Researcher: A tryptophan sits on a strand of our target, the PH domain of human Niban 2, in a site it shares with a phenylalanine and several basic residues.

The target sequence is RIVFSGNLFQHQEDSKKWRNRFSLVPHNYGLVLYENKAAYERQVPPRAVINSAGYKILTSVDQYLELIGNSLPGTTAKSGSAPILKCPTQFPLILWHPYARHYYFCMMTEAEQDKWQAVLQDCIR

The starting minibinder, 77 residues long, is SRVVRELLALLTFVIQYLEDVGTPRAREIIREAERIQRRAPRISDREVIREVRRFVRDHAEDIADYMEIFERIFNSQ

The predicted pose of the binder on its target:
Amino acid sequence: RIVFSGNLFQHQEDSKKWRNRFSLVPHNYGLVLYENKAAYERQVPPRAVINSAGYKILTSVDQYLELIGNSLPGTTAKSGSAPILKCPTQFPLILWHPYARHYYFCMMTEAEQDKWQAVLQDCIR
Amino acid sequence: SRVVRELLALLTFVIQYLEDVGTPRAREIIREAERIQRRAPRISDREVIREVRRFVRDHAEDIADYMEIFERIFNSQ
């Protein structure tokens, strides 16, 4: 069962590039990422399954900088070349967690950003 | 304009994808996309949109994963 789906651009740490992912939100499952829509349709295993539990959603550079500026040294936040600072659009979306890995996405439009934020926020509850 | 900004950002994502593909064909497509990006400040928004539509039409198979995104932007006016 799928609540919402669409494209997301995901930052890849190794290449420093943003890749198009076909992404979907199953009911109460968080976020599932496929290489593309064809991979989903052909039932290729997903590239990632993200459990939303414990994540926070950040949707601006200001929110991200405020969070890392308040963090103590040695926490999950790190200064420097954060992927959000190199986002080609003005519409980032970060899944931040105090102990688990972070996921950096961006969208083409504010409307898409607002929609993804609302959908993912419901999953995090 | 908003549509032109979106199309130029999408061309950047396409270029990054094609850099990973790495073939001579992909490099040729990259050069075409970069040419549009360089011309964009010097031509009208309508001309940018027309050039991007032609780019997408000419290279649809090579950029198939991006077609739905382009079409959504084109349809948003």

How should I read the outcomes?

Modeller: Every structure and every verdict on binding is computed, not measured. Each round is compared with the baseline, the best design so far.

Researcher: The first mutation is Phe13Tyr, in helix 1. Binder Phe13 nestles among target Phe9, Trp18, Pro88, Thr89, Cys106 and Met108. Does the variant hold on more tightly?

Modeller: Seemingly not; its predicted grip loosens greatly, and it has no reliable placement. The added hydroxyl may be costly to bury in this largely nonpolar patch.

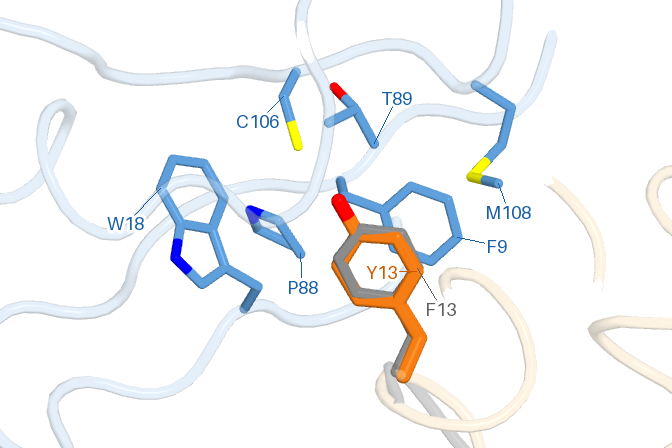
Phe13Tyr among target residues including Phe9, Trp18 and Met108, with the old side chain gray, the new one orange and the target's residues blue. Only one of the repeated predictions is pictured each time, with dashes for its possible hydrogen bonds; the text goes by what most predictions agree on, which may be fewer bonds.

Researcher: Glu28Ala changes a helix 2 residue with no lasting target contact. Tighter, looser or the same?

Modeller: About the same, by prediction. Alanine makes no contact either, so this charge seems dispensable. The baseline stays.

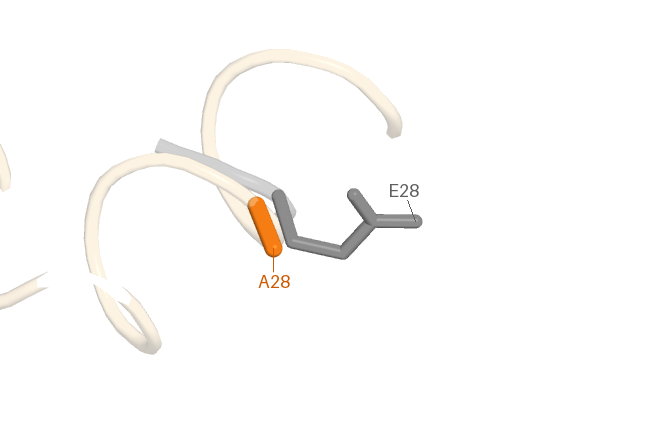
Glu28Ala, with no target residue close enough to draw.

Researcher: Take Glu19Ser, Asp20Val and Asp65Asn together. In helix 1, Glu19 forms a salt bridge with target Lys17, and Asp20 with Lys17 and Arg19. In helix 4, Asp65 hydrogen-bonds to target Asn36 and, through backbone, Asn20. Gain or loss?

Modeller: A large predicted loss, leaving the binding mode uncertain. Removing two acids opposite basic residues is a plausible cause, though no mutation is isolated.

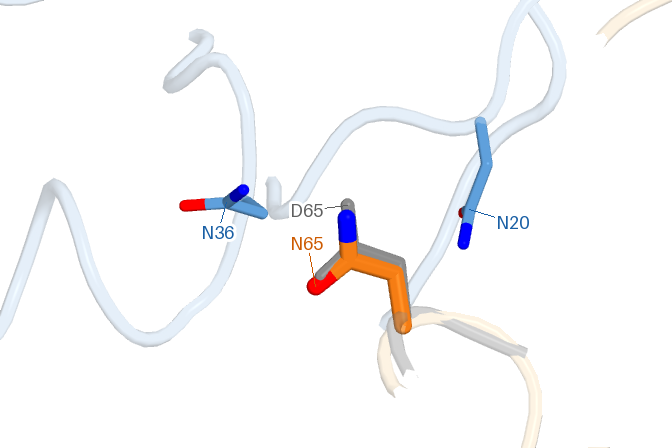
Asp65Asn laid onto the earlier design's pose, beside target Asn20 and Asn36.

Researcher: Next come Gln16Tyr, Glu19Trp and Asp65Gly. Binder Gln16 lies against target Lys17 and hydrogen-bonds to the Trp18 backbone; the two acids have the partners just described. Is the hold tighter?

Modeller: It is predicted to be far looser, and no dependable complex emerges. Lost polar bonds, added bulk or a helix made flexible by glycine could each contribute.

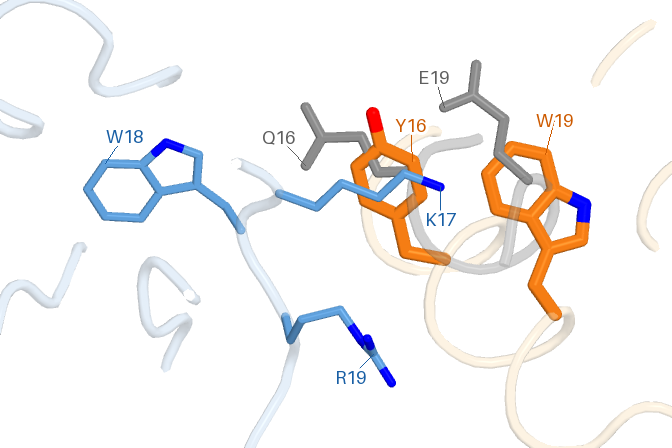
Gln16Tyr and Glu19Trp beside target Lys17, Trp18 and Arg19.

Researcher: Binder Glu6, in helix 1, only grazes target Met108 and Thr109. What is the verdict on Glu6His?

Modeller: Looser, as modelled. Histidine hydrogen-bonds to the target's Met108 backbone, and binder Leu10 and Ile73 gain contact with target Phe9 and Met108 respectively. However, binder Glu19 stops resting against target Lys17. These shifts don't clearly explain the loss.

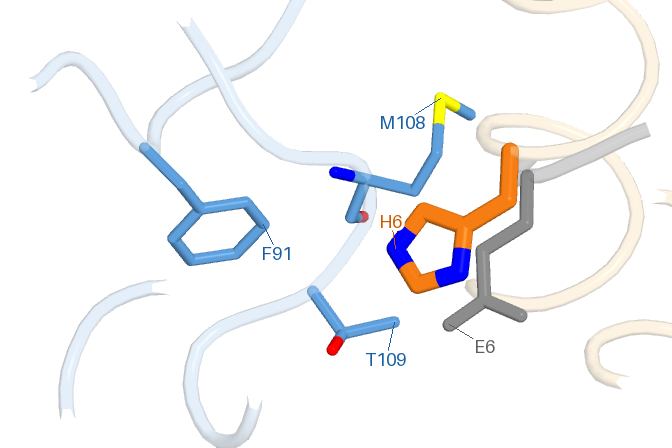
Glu6His near target Phe91, Met108 and Thr109.

Researcher: Arg72Ile replaces a helix 4 arginine that forms a salt bridge with target Glu112. Does binding gain or lose?

Modeller: Seemingly neither; the prediction is a wash. Isoleucine still touches Glu112, and binder Leu10, Ile73 and Glu19 change contacts as in the previous round. New nonpolar contact may offset the lost bridge. The starting design remains the baseline.

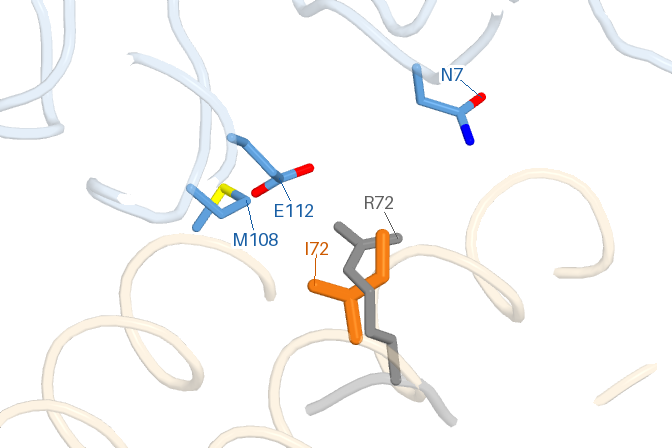
Arg72Ile with target Asn7, Met108 and Glu112.

Researcher: Glu6Ile comes with Tyr66Leu. Binder Glu6 skims target Met108 and Thr109, while Tyr66, in helix 4, leans on target Asn20. Does this pair grip more firmly?

Modeller: Seemingly not; the computed grip is much weaker, with no trustworthy arrangement. Leucine may be a poor substitute for the broad ring, but either mutation could be responsible.

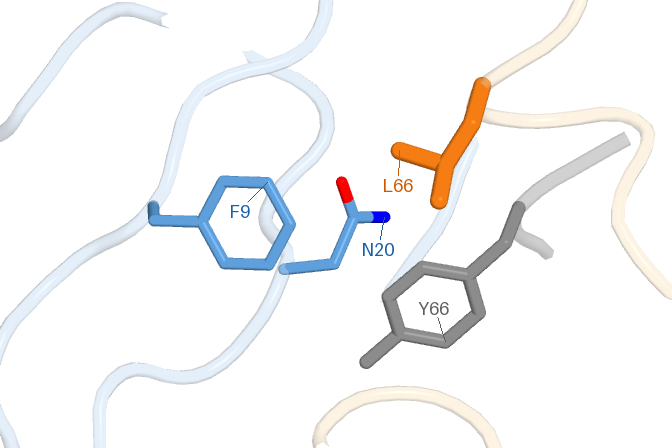
Tyr66Leu beside target Phe9 and Asn20.

Researcher: Glu28Arg and Phe55Leu alter helices 2 and 3, at positions without steady target contact. Tighter, looser or unchanged?

Modeller: Tighter, by prediction, and both enter the baseline. Neither new residue engages the target, so contacts don't explain the gain, and neither earns the credit alone.

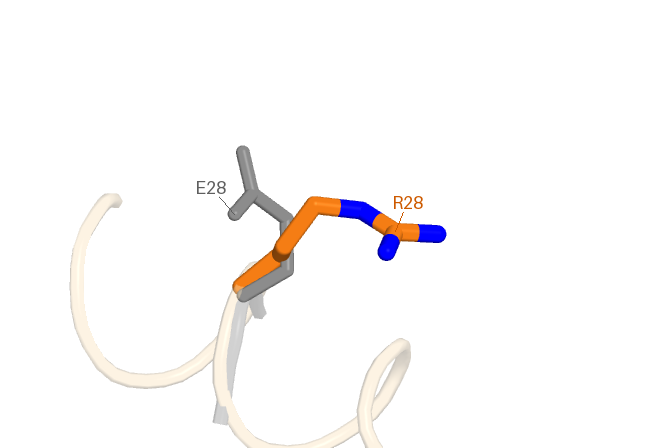
Glu28Arg, with no target residue near enough to show.

Researcher: Now consider Glu6Trp, Asp20Tyr and Glu68Tyr. Binder Glu6 brushes target Met108 and Thr109, and Asp20 pairs with target Lys17 and Arg19. Glu68, in helix 4, bridges to target Lys37 in the starting design but now hardly reaches it. A gain or a loss?

Modeller: A heavy predicted loss, with no credible placement. Losing Asp20's salt bridges may matter, as may making room for three aromatic side chains.

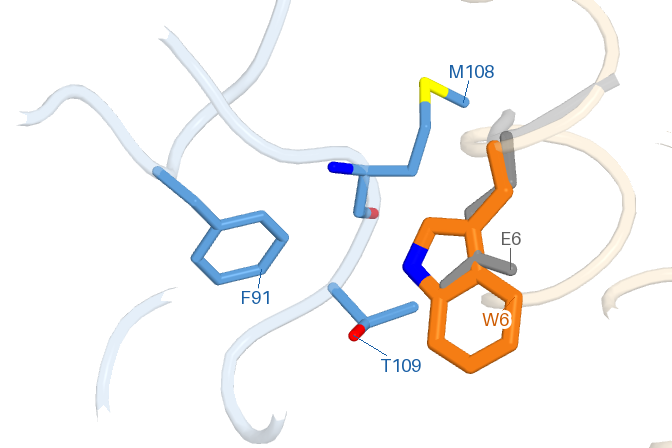
Glu6Trp near target Phe91, Met108 and Thr109.

Researcher: Asp45Ala and Val56Ala trim helix 3 residues that have no regular partner on the target. Does the binder hold more tightly?

Modeller: Seemingly not; its modelled hold loosens. The alanines also lack target contacts, so the interface offers no explanation. Perhaps the binder's own fold loses support.

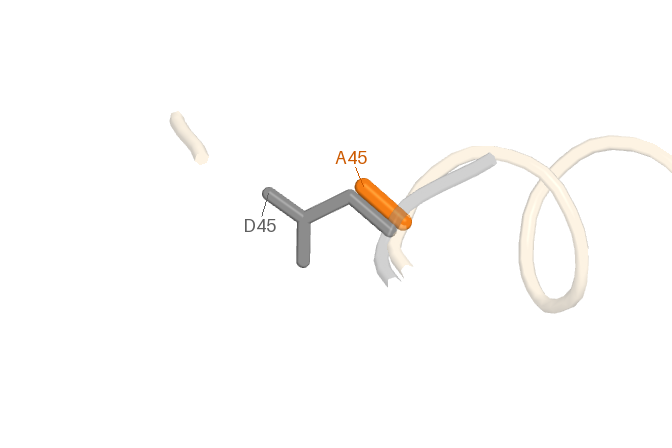
Asp45Ala, with no target residue within drawing range.

Researcher: Val48, also in helix 3, likewise makes no lasting contact. Your verdict on Val48Phe?

Modeller: Predicted binding is tighter, and the mutation joins the baseline. Phenylalanine doesn't engage the target either. It might fill space between the binder's helices, but that is conjecture.

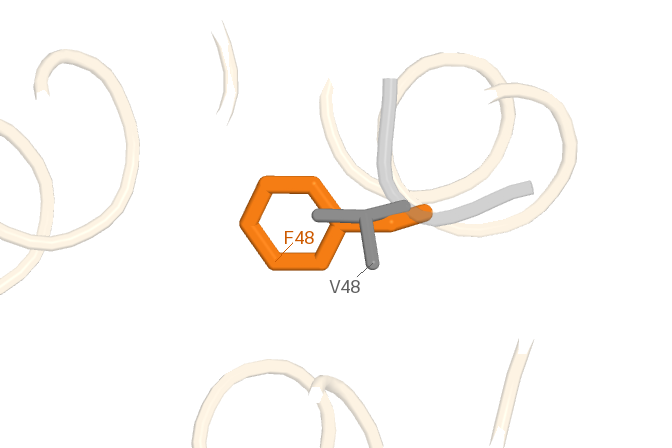
Val48Phe, with no target residue close enough to appear.

Researcher: Gln16Arg and Glu19Gln change the binder residues lying against target Lys17, one bonded to the Trp18 backbone, the other salt-bridged to that lysine. Is that a gain or a loss?

Modeller: A large computed loss, and the complex becomes uncertain. Adding a positive charge while removing a negative one probably suits this basic strand poorly.

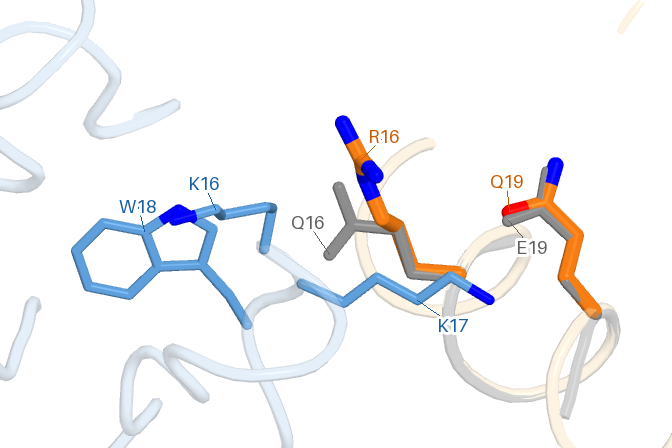
Gln16Arg and Glu19Gln laid onto the earlier design's pose, with target Lys16, Lys17 and Trp18.

Researcher: Ile69, in helix 4, sits against target Asn7 and Phe9. Does Ile69Met strengthen the grip?

Modeller: Seemingly not; the predicted grip weakens sharply. Methionine keeps the Phe9 contact but loses Asn7. Both side chains are nonpolar, so isoleucine's compact, branched shape probably matters.

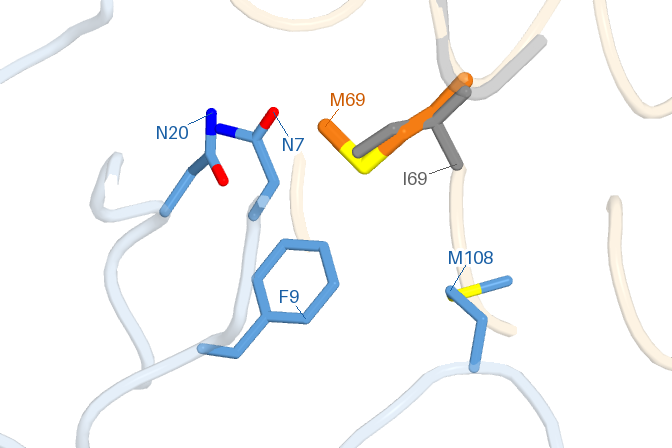
Ile69Met among target Asn7, Phe9, Asn20 and Met108.

Researcher: Glu6Thr is paired with Arg38Lys. Binder Glu6 lightly touches target Met108 and Thr109; Arg38, in helix 2, has no steady target partner. Tighter, looser or the same?

Modeller: Much the same, as computed, so neither is kept. Threonine settles against target Met108, while lysine stays out of the interface. The extra contact appears to add little.

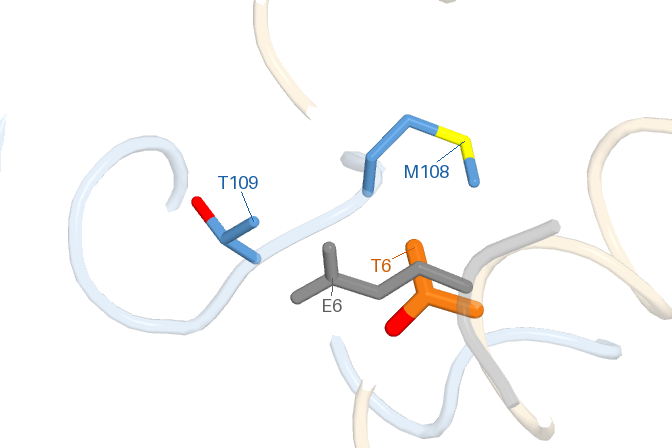
Glu6Thr beside target Met108 and Thr109.

Researcher: What about Asp65His with Tyr66Leu? Binder Asp65 bonds to target Asn20 and Asn36, and Tyr66 now lies against target Phe9 as well as Asn20. Does binding gain or lose?

Modeller: It loses heavily in the prediction, with no convincing placement. The pair may disrupt both hydrogen bonding and aromatic contact on helix 4, though their effects can't be separated.

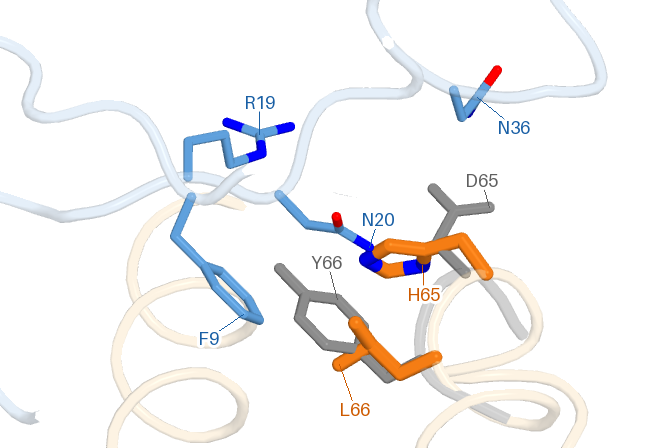
Asp65His and Tyr66Leu laid onto the earlier design's pose, with target Phe9, Arg19, Asn20 and Asn36.

Researcher: Take Glu6Gln, Phe13Leu and Ala60Pro. Binder Glu6 grazes target Met108 and Thr109, Phe13 occupies the patch around target Phe9 and Trp18, and Ala60, in helix 4, has no lasting contact. Does this variant hold more tightly?

Modeller: Seemingly yes; predicted binding improves, and all three are kept. Gln6 still only grazes its neighbours, and Pro60 stays off the target. Leu13 retains target Phe9, Trp18 and Pro88 but gives up Thr89, Cys106 and Met108. Unlike tyrosine, leucine brings no hydroxyl, which may be why it is tolerated. The contacts don't explain the gain or assign it to one mutation.

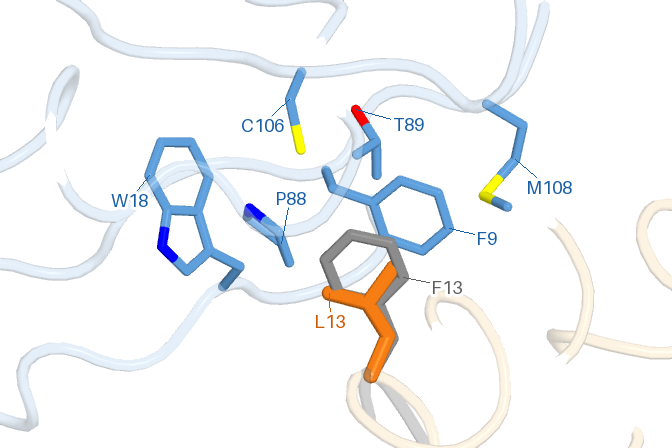
Phe13Leu among target residues including Phe9, Trp18 and Pro88.

Researcher: Which design is best overall?

Modeller: That last one, with far better predicted binding than the start. It carries Glu6Gln, Phe13Leu, Glu28Arg, Val48Phe, Phe55Leu and Ala60Pro.

Its sequence is SRVVRQLLALLTLVIQYLEDVGTPRARRIIREAERIQRRAPRISDREFIREVRRLVRDHPEDIADYMEIFERIFNSQ

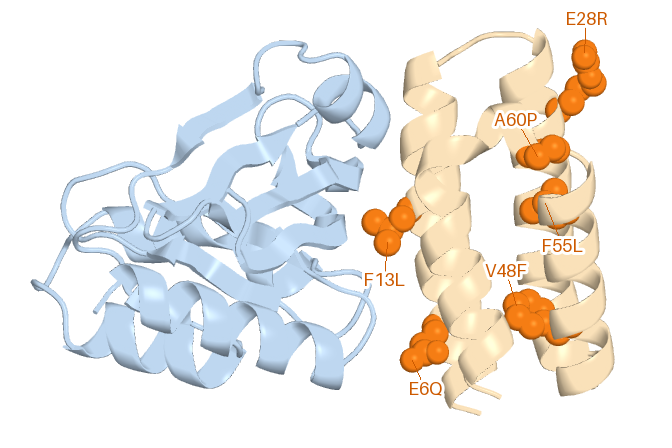
The final complex, with the target pale blue, the binder pale orange and side chains that differ from the start as orange spheres.

Researcher: What does this target want from a binder?

Modeller: The predictions favor a nonpolar centre built from helices 1 and 4: Leu13 against target Phe9, Trp18 and Pro88, Leu10 against target Met108, and branched Ile69 against target Asn7 and Phe9.

Around it, they favor polar partners. Binder Gln16 bonds to the target's Trp18 backbone, and acids at 19 and 20 meet target Lys17 and Arg19, with binder Tyr17 also touching that arginine. Binder Asp65 bonds to target Asn20 and Asn36, and aromatic Tyr66 covers target Phe9 and Asn20. Positions 16, 19, 20, 65 and 66 change only in combinations, so their individual importance is inferred. Position 72 can give up its salt bridge, and positions outside the interface, such as 48, can improve predicted binding.

The predictions argue against tyrosine at 13, methionine at 69, histidine at 6, alanines at 45 and 56 together, and combinations that strip away the acids facing the target's basic strand.